# Design review: a nanobody against a streptococcal bacteriocin immunity protein

The target is a bacteriocin immunity protein from Streptococcus. The site is a mostly helical surface with a short loop, mixing leucines with charged and polar side chains.

Target sequence: MNKECHSLYRQIQLSYGNAGIRENEELSQMLLTASNQLIRSENVSLVAARLNRQLDLYLASHALKLPQAMLVLKQKLQVEAQNYRVAKVPSVMLTLFGFGKK

Starting nanobody: QVQLQESGGGLVQAGGSLRLSCAASGNTNSIYMTGWYRQAPGKEREFVASIRNGDSIFYADSVKGRFTISRDNAKNTVYLQMNSLKPEDTAVYYCAVLGQPTSSNPENKHYWGQGTQVTVSS

The two are predicted to dock like this:
């Protein structure tokens, strides 16, 4: 597992170390799935984007409530997910469609 | 602190349309996500739609294809366009926001509007 994958994997493990998250079956299953995807693919940005989207849905469906440790993780996921979109869109596409201008 | 004011509710015939507005004021730079929720008499509050920064949009299955959420950043206002309204859509509609935590306010901040009544007659 490369350094970037290891860094995100550690952050997911730190979040899982929070008792409130471990006892939440839905959130803990999301973290387990993301960890497995990191191991299998080593695609940090894609896994971060997927997990971030799942957490947005969780927030929406749970009256905008999320444990604090998951919000900390989510901030880090947003950075990694943005890197995925930038890395996967050619520079011409970014200019033409404005994907990287934000 | 964020204050929310819903507007646009009312009485409408089935098949009709309404547009709800959720105007935010106060520390609006801290808003991460805005959602619409509804509560009919004798029922639990349920999710309707949500939006994050204009691009992470979710809908409840019961409103997909009929409702559209959008945001006007210049006005700090989130809209819910409700088309093809059904009697089952009758409820008080609430907007709610999740504020971003900061180093000085590390906890989740939730703010709710007072609600606006939507009544759909057959």
């Amino acid at each position: 597992m490369n350094k970037e994958c290891h860094s995100l994997y550690r952050q997911i493990q730190l979040s899982y170390g929070n008792a409130g998250i471990r006892e939440n079956e839905e959130l803990s299953q999301m973290l387990l799935t993301a960890s497995n995807q990191l191991i299998r693919s080593e695609n940090v940005s894609l896994v971060a984007a997927r997990l971030n989207r799942q957490l947005d849905l969780y927030l929406a469906s749970h009256a905008l409530k999320l444990p604090q440790a998951m919000l900390v993780l989510k901030q880090k996921l947003q950075v990694e997910a943005q890197n995925y979109r930038v890395a996967k869109v050619p520079s011409v596409m970014l200019t033409l469609f404005g994907f990287g201008k934000k | 602190q964020v204050q929310l004011q819903e507007s646009g509710g009312g009485l409408v015939q089935a098949g009709g349309s309404l547009r709800l507005s959720c105007a935010a004021s106060g520390n609006t730079n801290s808003i991460y996500m805005t959602g619409w929720y509804r509560q009919a008499p004798g029922k639990e509050r349920e999710f309707v739609a949500s939006i994050r920064n204009g691009d992470s949009i979710f809908y409840a299955d019961s409103v997909k294809g009929r409702f559209t959420i959008s945001r006007d950043n210049a006005k700090n206002t989130v809209y819910l366009q409700m088309n093809s309204l059904k009697p089952e859509d009758t409820a008080v509609y609430y907007c709610a926001v999740l504020g971003q935590p900061t180093s000085s306010n590390p906890e989740n901040k939730h703010y709710w509007g007072q609600g606006t009544q939507v009544t759909v007659s057959s």

Numbering runs sequentially along each chain, with no antibody scheme applied. The starting nanobody reaches from target Asp56 across the loop at Ala63 to Leu66 and on to Lys74 and Gln78. All structures and outcomes here are model predictions, untested by experiment.

## 1. Ser103 to Gly

Binder Ser103, in CDR3, has no lasting contact with the target. With Gly there, predicted affinity rises sharply, and the swap is kept. The Gly103 and Pro101 backbones now hydrogen-bond to target Gln75, while binder Pro106 settles against target Leu71 and Val72. Glycine's backbone freedom probably lets the loop fit this helix.

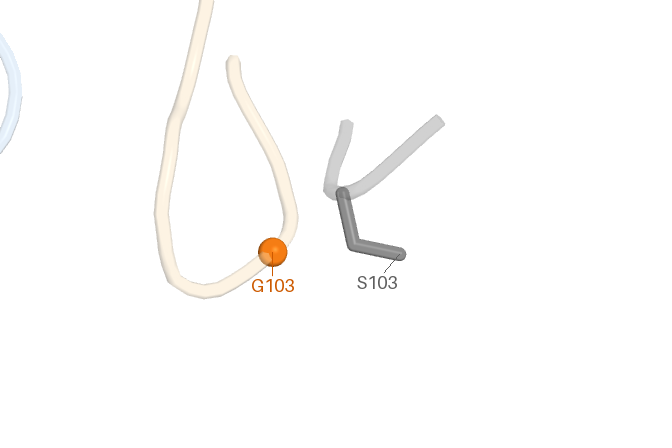
Ser103 to Gly, with the old side chain gray and the new residue orange; target residues, blue in close-ups, are too distant to appear. Each close-up shows one of several predicted models, with close polar atoms joined by dashes; a bond that most other predictions lack is treated as absent in the text.

## 2. Ser56 to Ile, Ile57 to Thr and Leu98 to Ala

In CDR2, Ser56 grazes target Arg53 and Asp56, and Ile57 grazes that same arginine. In CDR3, Leu98 rests on target Leu59 and Leu64. Predicted affinity increases, and all three swaps carry forward.

Neither new CDR2 residue holds a contact. Ala98 retains target Leu64, while binder Tyr32 and Met33 take over target Leu59. The smaller residue may let CDR1 move closer, though no swap can be credited alone.

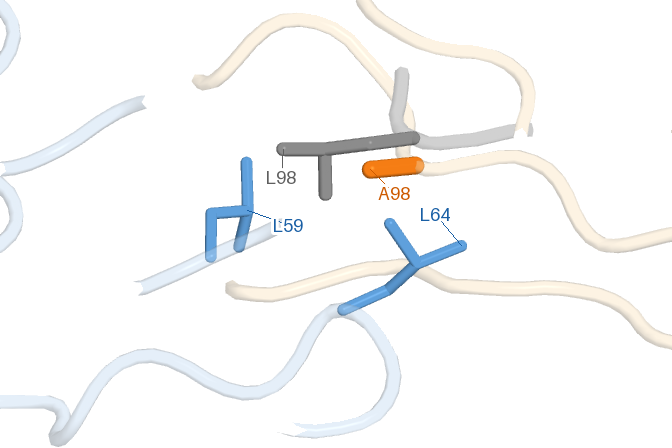
Leu98 to Ala beside target Leu59 and Leu64.

## 3. Phe58 to Gly

Phe58 of CDR2 lies against target Asp56 and Leu57. The Gly variant is far inferior by the score and is dropped. Gly58 only brushes target Leu57, and binder Pro101 loses its hold on target Gln75. The ring appears to supply packing that steadies the wider interface.

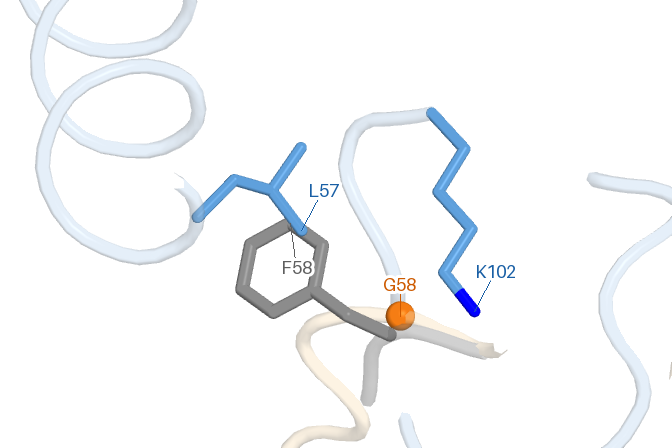
Phe58 to Gly near target Leu57 and Lys102, with the old binder laid onto the new pose.

## 4. Ala98 to Thr

Binder Ala98 contacts target Leu64. Predicted affinity is essentially unchanged with Thr, so Ala stays. Thr98 meets the same leucine, suggesting that either small side chain fits.

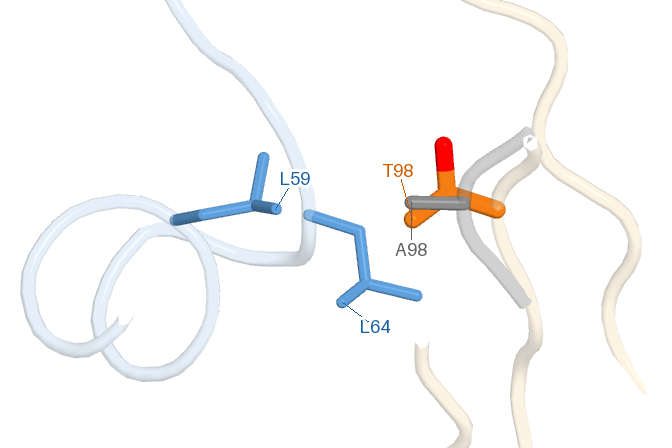
Ala98 to Thr beside target Leu59 and Leu64.

## 5. Tyr32 to Gln, Ser50 to Arg and Pro101 to Ser

Tyr32 of CDR1 hydrogen-bonds to target Asp56 and Lys74 and packs against Leu59 and Gln78. Ser50 of CDR2 skims target Ala60, and binder Pro101 engages target Gln75. Predicted affinity falls steeply, and the swaps are set aside.

The variant cannot be placed reliably, so its contacts are unknown. Losing the tyrosine ring or crowding target Ala60 could contribute, but this step does not separate the causes.

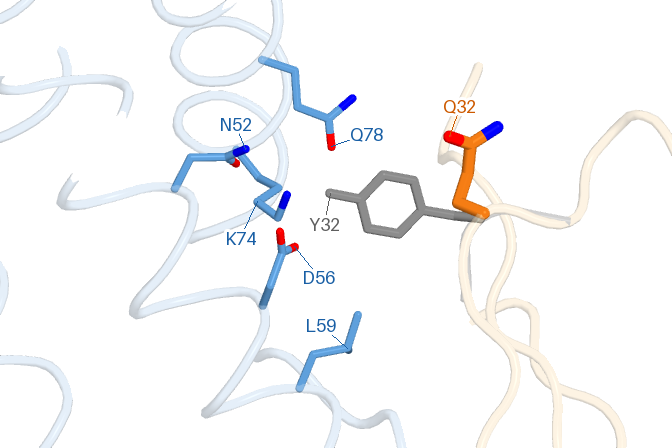
Tyr32 to Gln, laid onto the earlier design's pose, with target Asn52, Asp56, Leu59, Lys74 and Gln78.

## 6. Tyr32 to Phe, Ser50 to Phe and Asn108 to Tyr

Binder Tyr32 and Ser50 begin with the contacts just described. Asn108 of CDR3 touches target Lys65, Leu66 and Leu71 and hydrogen-bonds to the Leu66 backbone. Predicted affinity is much lower, leaving the best design so far in place.

Again, no dependable pose emerges. Phe lacks tyrosine's hydrogen-bonding hydroxyl, and the other two swaps add bulk; any of these might be responsible.

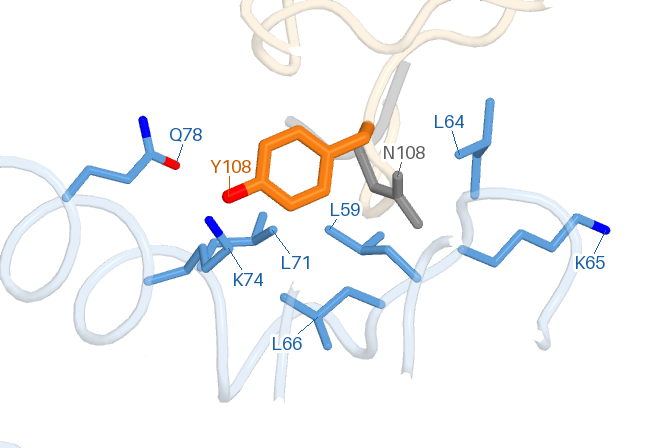
Asn108 to Tyr, with target residues including Leu64, Lys65, Leu66 and Leu71.

## 7. Met33 to Tyr

Met33 of CDR1 nestles among target Asp56, Leu59, Ala60 and Leu64. With Tyr, predicted affinity decreases greatly, so Met remains. Tyr33 hydrogen-bonds to target Asp56 and Lys74, but neighbouring binder Tyr32 loses target Asp56 and Leu59. The rigid ring seems to win its bonds by displacing a well-seated neighbour.

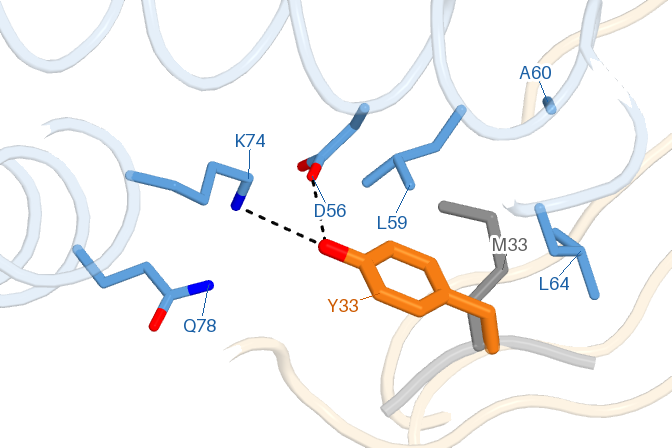
Met33 to Tyr among target Asp56, Leu59, Ala60, Leu64, Lys74 and Gln78.

## 8. Arg52 to Lys

Arg52 of CDR2 forms a salt bridge with target Asp56 and sits near the like charge of target Arg85. Lys leaves predicted affinity about level, and Arg is retained. Lys52 preserves the bridge, so either positive side chain appears to serve.

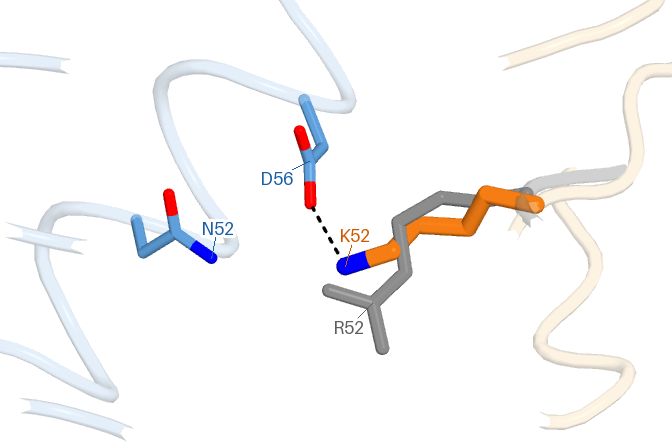
Arg52 to Lys beside target Asn52 and Asp56.

## 9. Asn108 to Gly

Binder Asn108 bonds to the backbone of target Leu66 and packs around it. Predicted affinity falls a long way with Gly, which is not adopted. Gly108 holds no steady contact, binder Gly103 loses its bond to target Gln75, and binder Pro106 leaves target Leu71. The asparagine likely anchors much of CDR3.

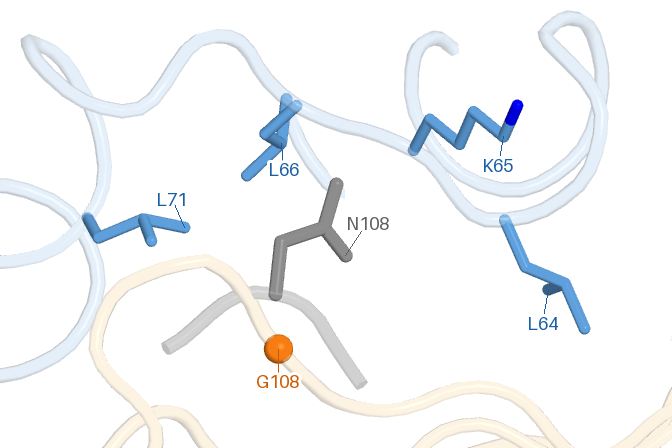
Asn108 to Gly beside target Leu64, Lys65, Leu66 and Leu71.

## 10. Gly103 to Asn

Binder Gly103 bonds through its backbone to target Gln75. The Asn variant is inferior by the score, so Gly stays. Asn103 only skims target Leu71, Val72 and Gln75, and both CDR3 backbone bonds to Gln75 vanish. Together with step 1, this suggests that the loop fits best without a side chain here.

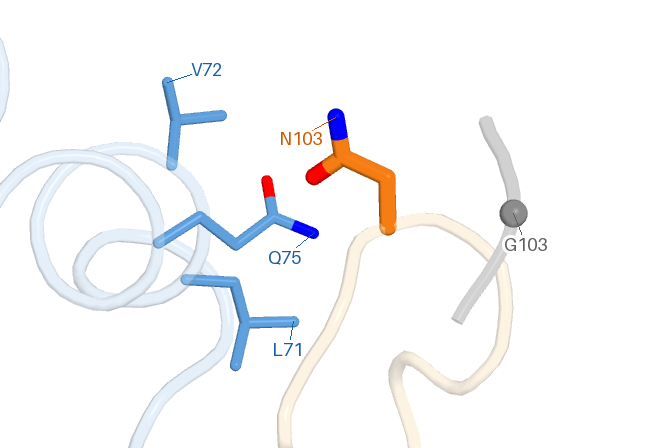
Gly103 to Asn near target Leu71, Val72 and Gln75, with the old binder laid onto the new pose.

## 11. Pro101 to Phe

Binder Pro101 touches target Gln75 and bonds to it through the backbone. Predicted affinity is higher with Phe, making this the best design so far. Phe101 keeps the bond and reaches target Leu59, Leu71 and Lys74. Its ring probably covers nonpolar surface on the leucines and the lysine's carbon chain that proline leaves exposed.

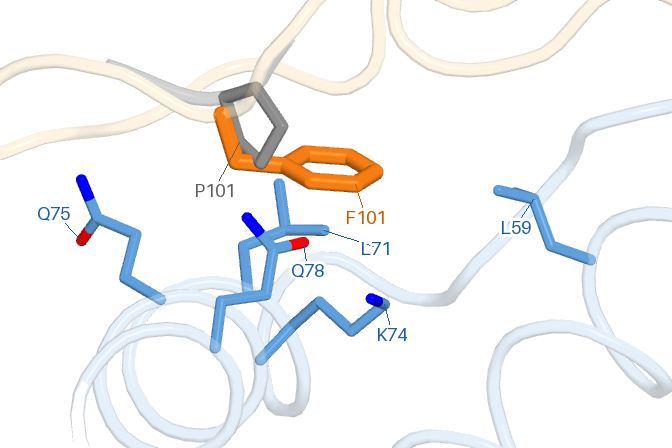
Pro101 to Phe among target Leu59, Leu71, Lys74, Gln75 and Gln78.

## 12. Pro106 to Ala

Pro106 of CDR3 sits against target Leu71, Val72 and Gln75. Predicted affinity decreases with Ala, and Pro is kept. Ala106 reaches only target Leu71, and binder Phe101 loses its bond to target Gln75. Proline may provide both contact surface and loop stiffness.

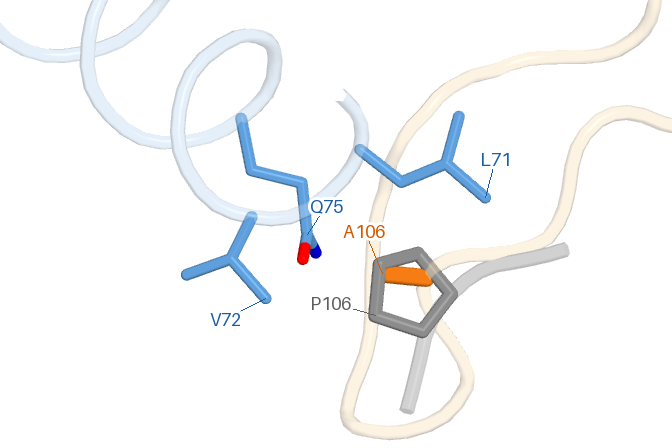
Pro106 to Ala beside target Leu71, Val72 and Gln75.

## 13. Tyr32 to Leu, Arg52 to Val and Ser104 to Ala

Binder Tyr32 and Arg52 both engage target Asp56, while Ser104 of CDR3 grazes target Val72. This variant is far inferior by the score and is discarded. Its pose is too uncertain to assign contacts. Removing two polar partners of target Asp56 is a plausible cause, though no swap is isolated.

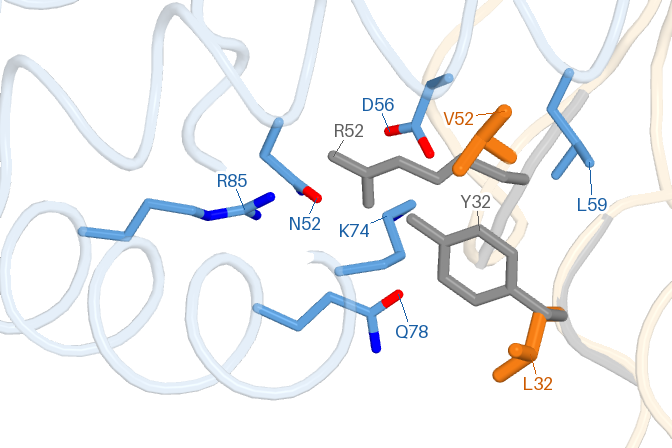
Tyr32 to Leu and Arg52 to Val, laid onto the earlier design's pose, with target residues including Asp56, Lys74 and Arg85.

## 14. Glu107 to Thr

Glu107 of CDR3 makes only glancing contact with target Leu71. Predicted affinity holds about steady, and Glu remains. Thr107 is just as marginal a contact, which may explain why the lost charge matters little.

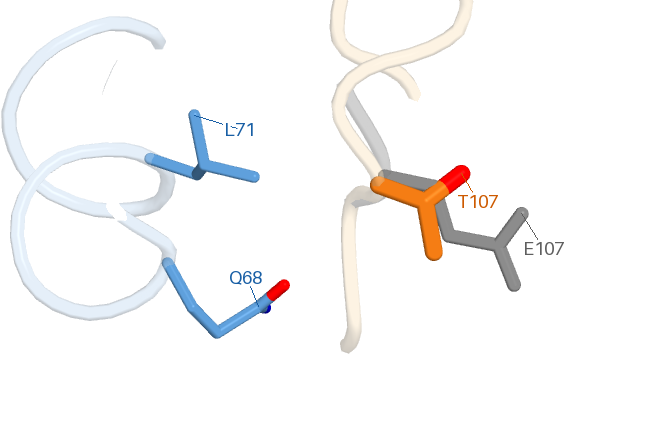
Glu107 to Thr near target Gln68 and Leu71.

## 15. Ser104 to Gln

Binder Ser104 lightly touches target Val72. By the score, the Gln variant is comparable, and Ser stays. The longer side chain makes the same faint contact, consistent with a position at the rim of the interface.

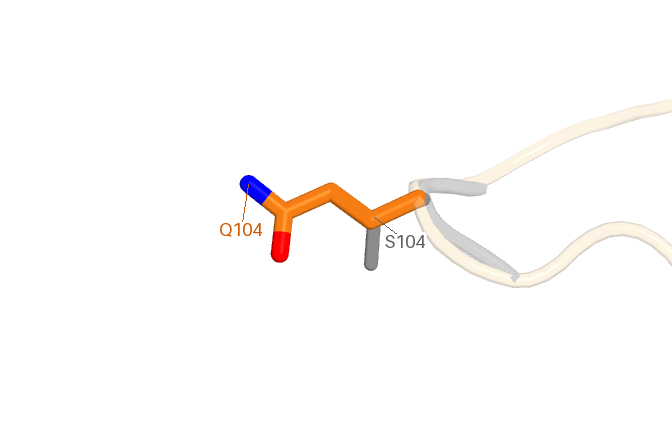
Ser104 to Gln, with no target residue near enough to draw.

## 16. Ser50 to Thr, Phe58 to Trp and Phe101 to Tyr

Binder Ser50 skims target Ala60, binder Phe58 covers target Arg53, Asp56 and Leu57, and binder Phe101 covers target Leu59, Leu71 and Lys74. Predicted affinity falls, and none of the swaps is kept.

Thr50 packs against target Ala60, Trp58 gives up target Arg53, and Tyr101 preserves the earlier contacts. Binder Tyr32 loses target Leu59, and binder Met33 loses target Ala60. The combined bulk may unsettle CDR1, but each swap's share is unknown.

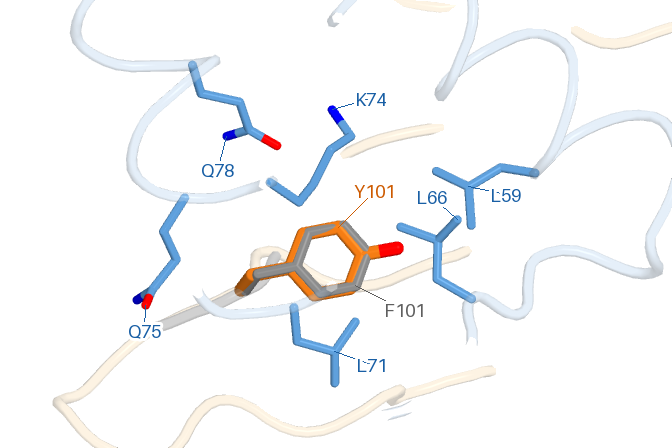
Phe101 to Tyr, with target residues including Leu59, Leu71, Lys74 and Gln75.

## The resulting design and what the target favors

The best design overall comes from step 11 and carries Ser56 to Ile, Ile57 to Thr, Leu98 to Ala, Pro101 to Phe and Ser103 to Gly. Its predicted affinity is far higher than that of the start, and its interface is modelled with confidence.

Final nanobody: QVQLQESGGGLVQAGGSLRLSCAASGNTNSIYMTGWYRQAPGKEREFVASIRNGDITFYADSVKGRFTISRDNAKNTVYLQMNSLKPEDTAVYYCAVAGQFTGSNPENKHYWGQGTQVTVSS

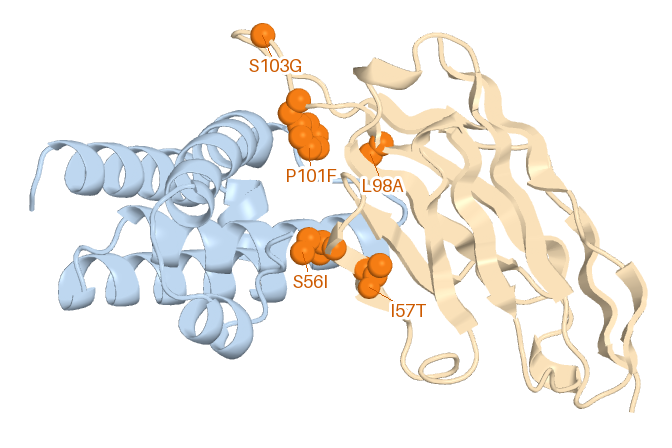
The whole final complex, target pale blue and binder pale orange, with side chains that differ from the start as orange spheres.

The predictions favor a CDR3 fitted to the target helix around Leu71 and Gln75: an aromatic Phe101, a flexible Gly103 and a rigid Pro106, with Asn108 bonding to the backbone of the target loop. Around target Asp56, they favor binder Tyr32, a pliable Met33, a positive charge at 52 and a ring at 58. The case for Tyr32 and for that charge rests partly on combined swaps. Framework Tyr37, Phe47 and Trp112 contact the target between Ala60 and Leu64, but are never varied.

Binder position 98 accepts Ala or Thr, and 104 and 107 tolerate the single swaps tried. The predictions argue against stripping side chains from binder positions 58, 106 or 108, adding one at 103, placing Tyr at 33, or enlarging 50, 58 and 101 together.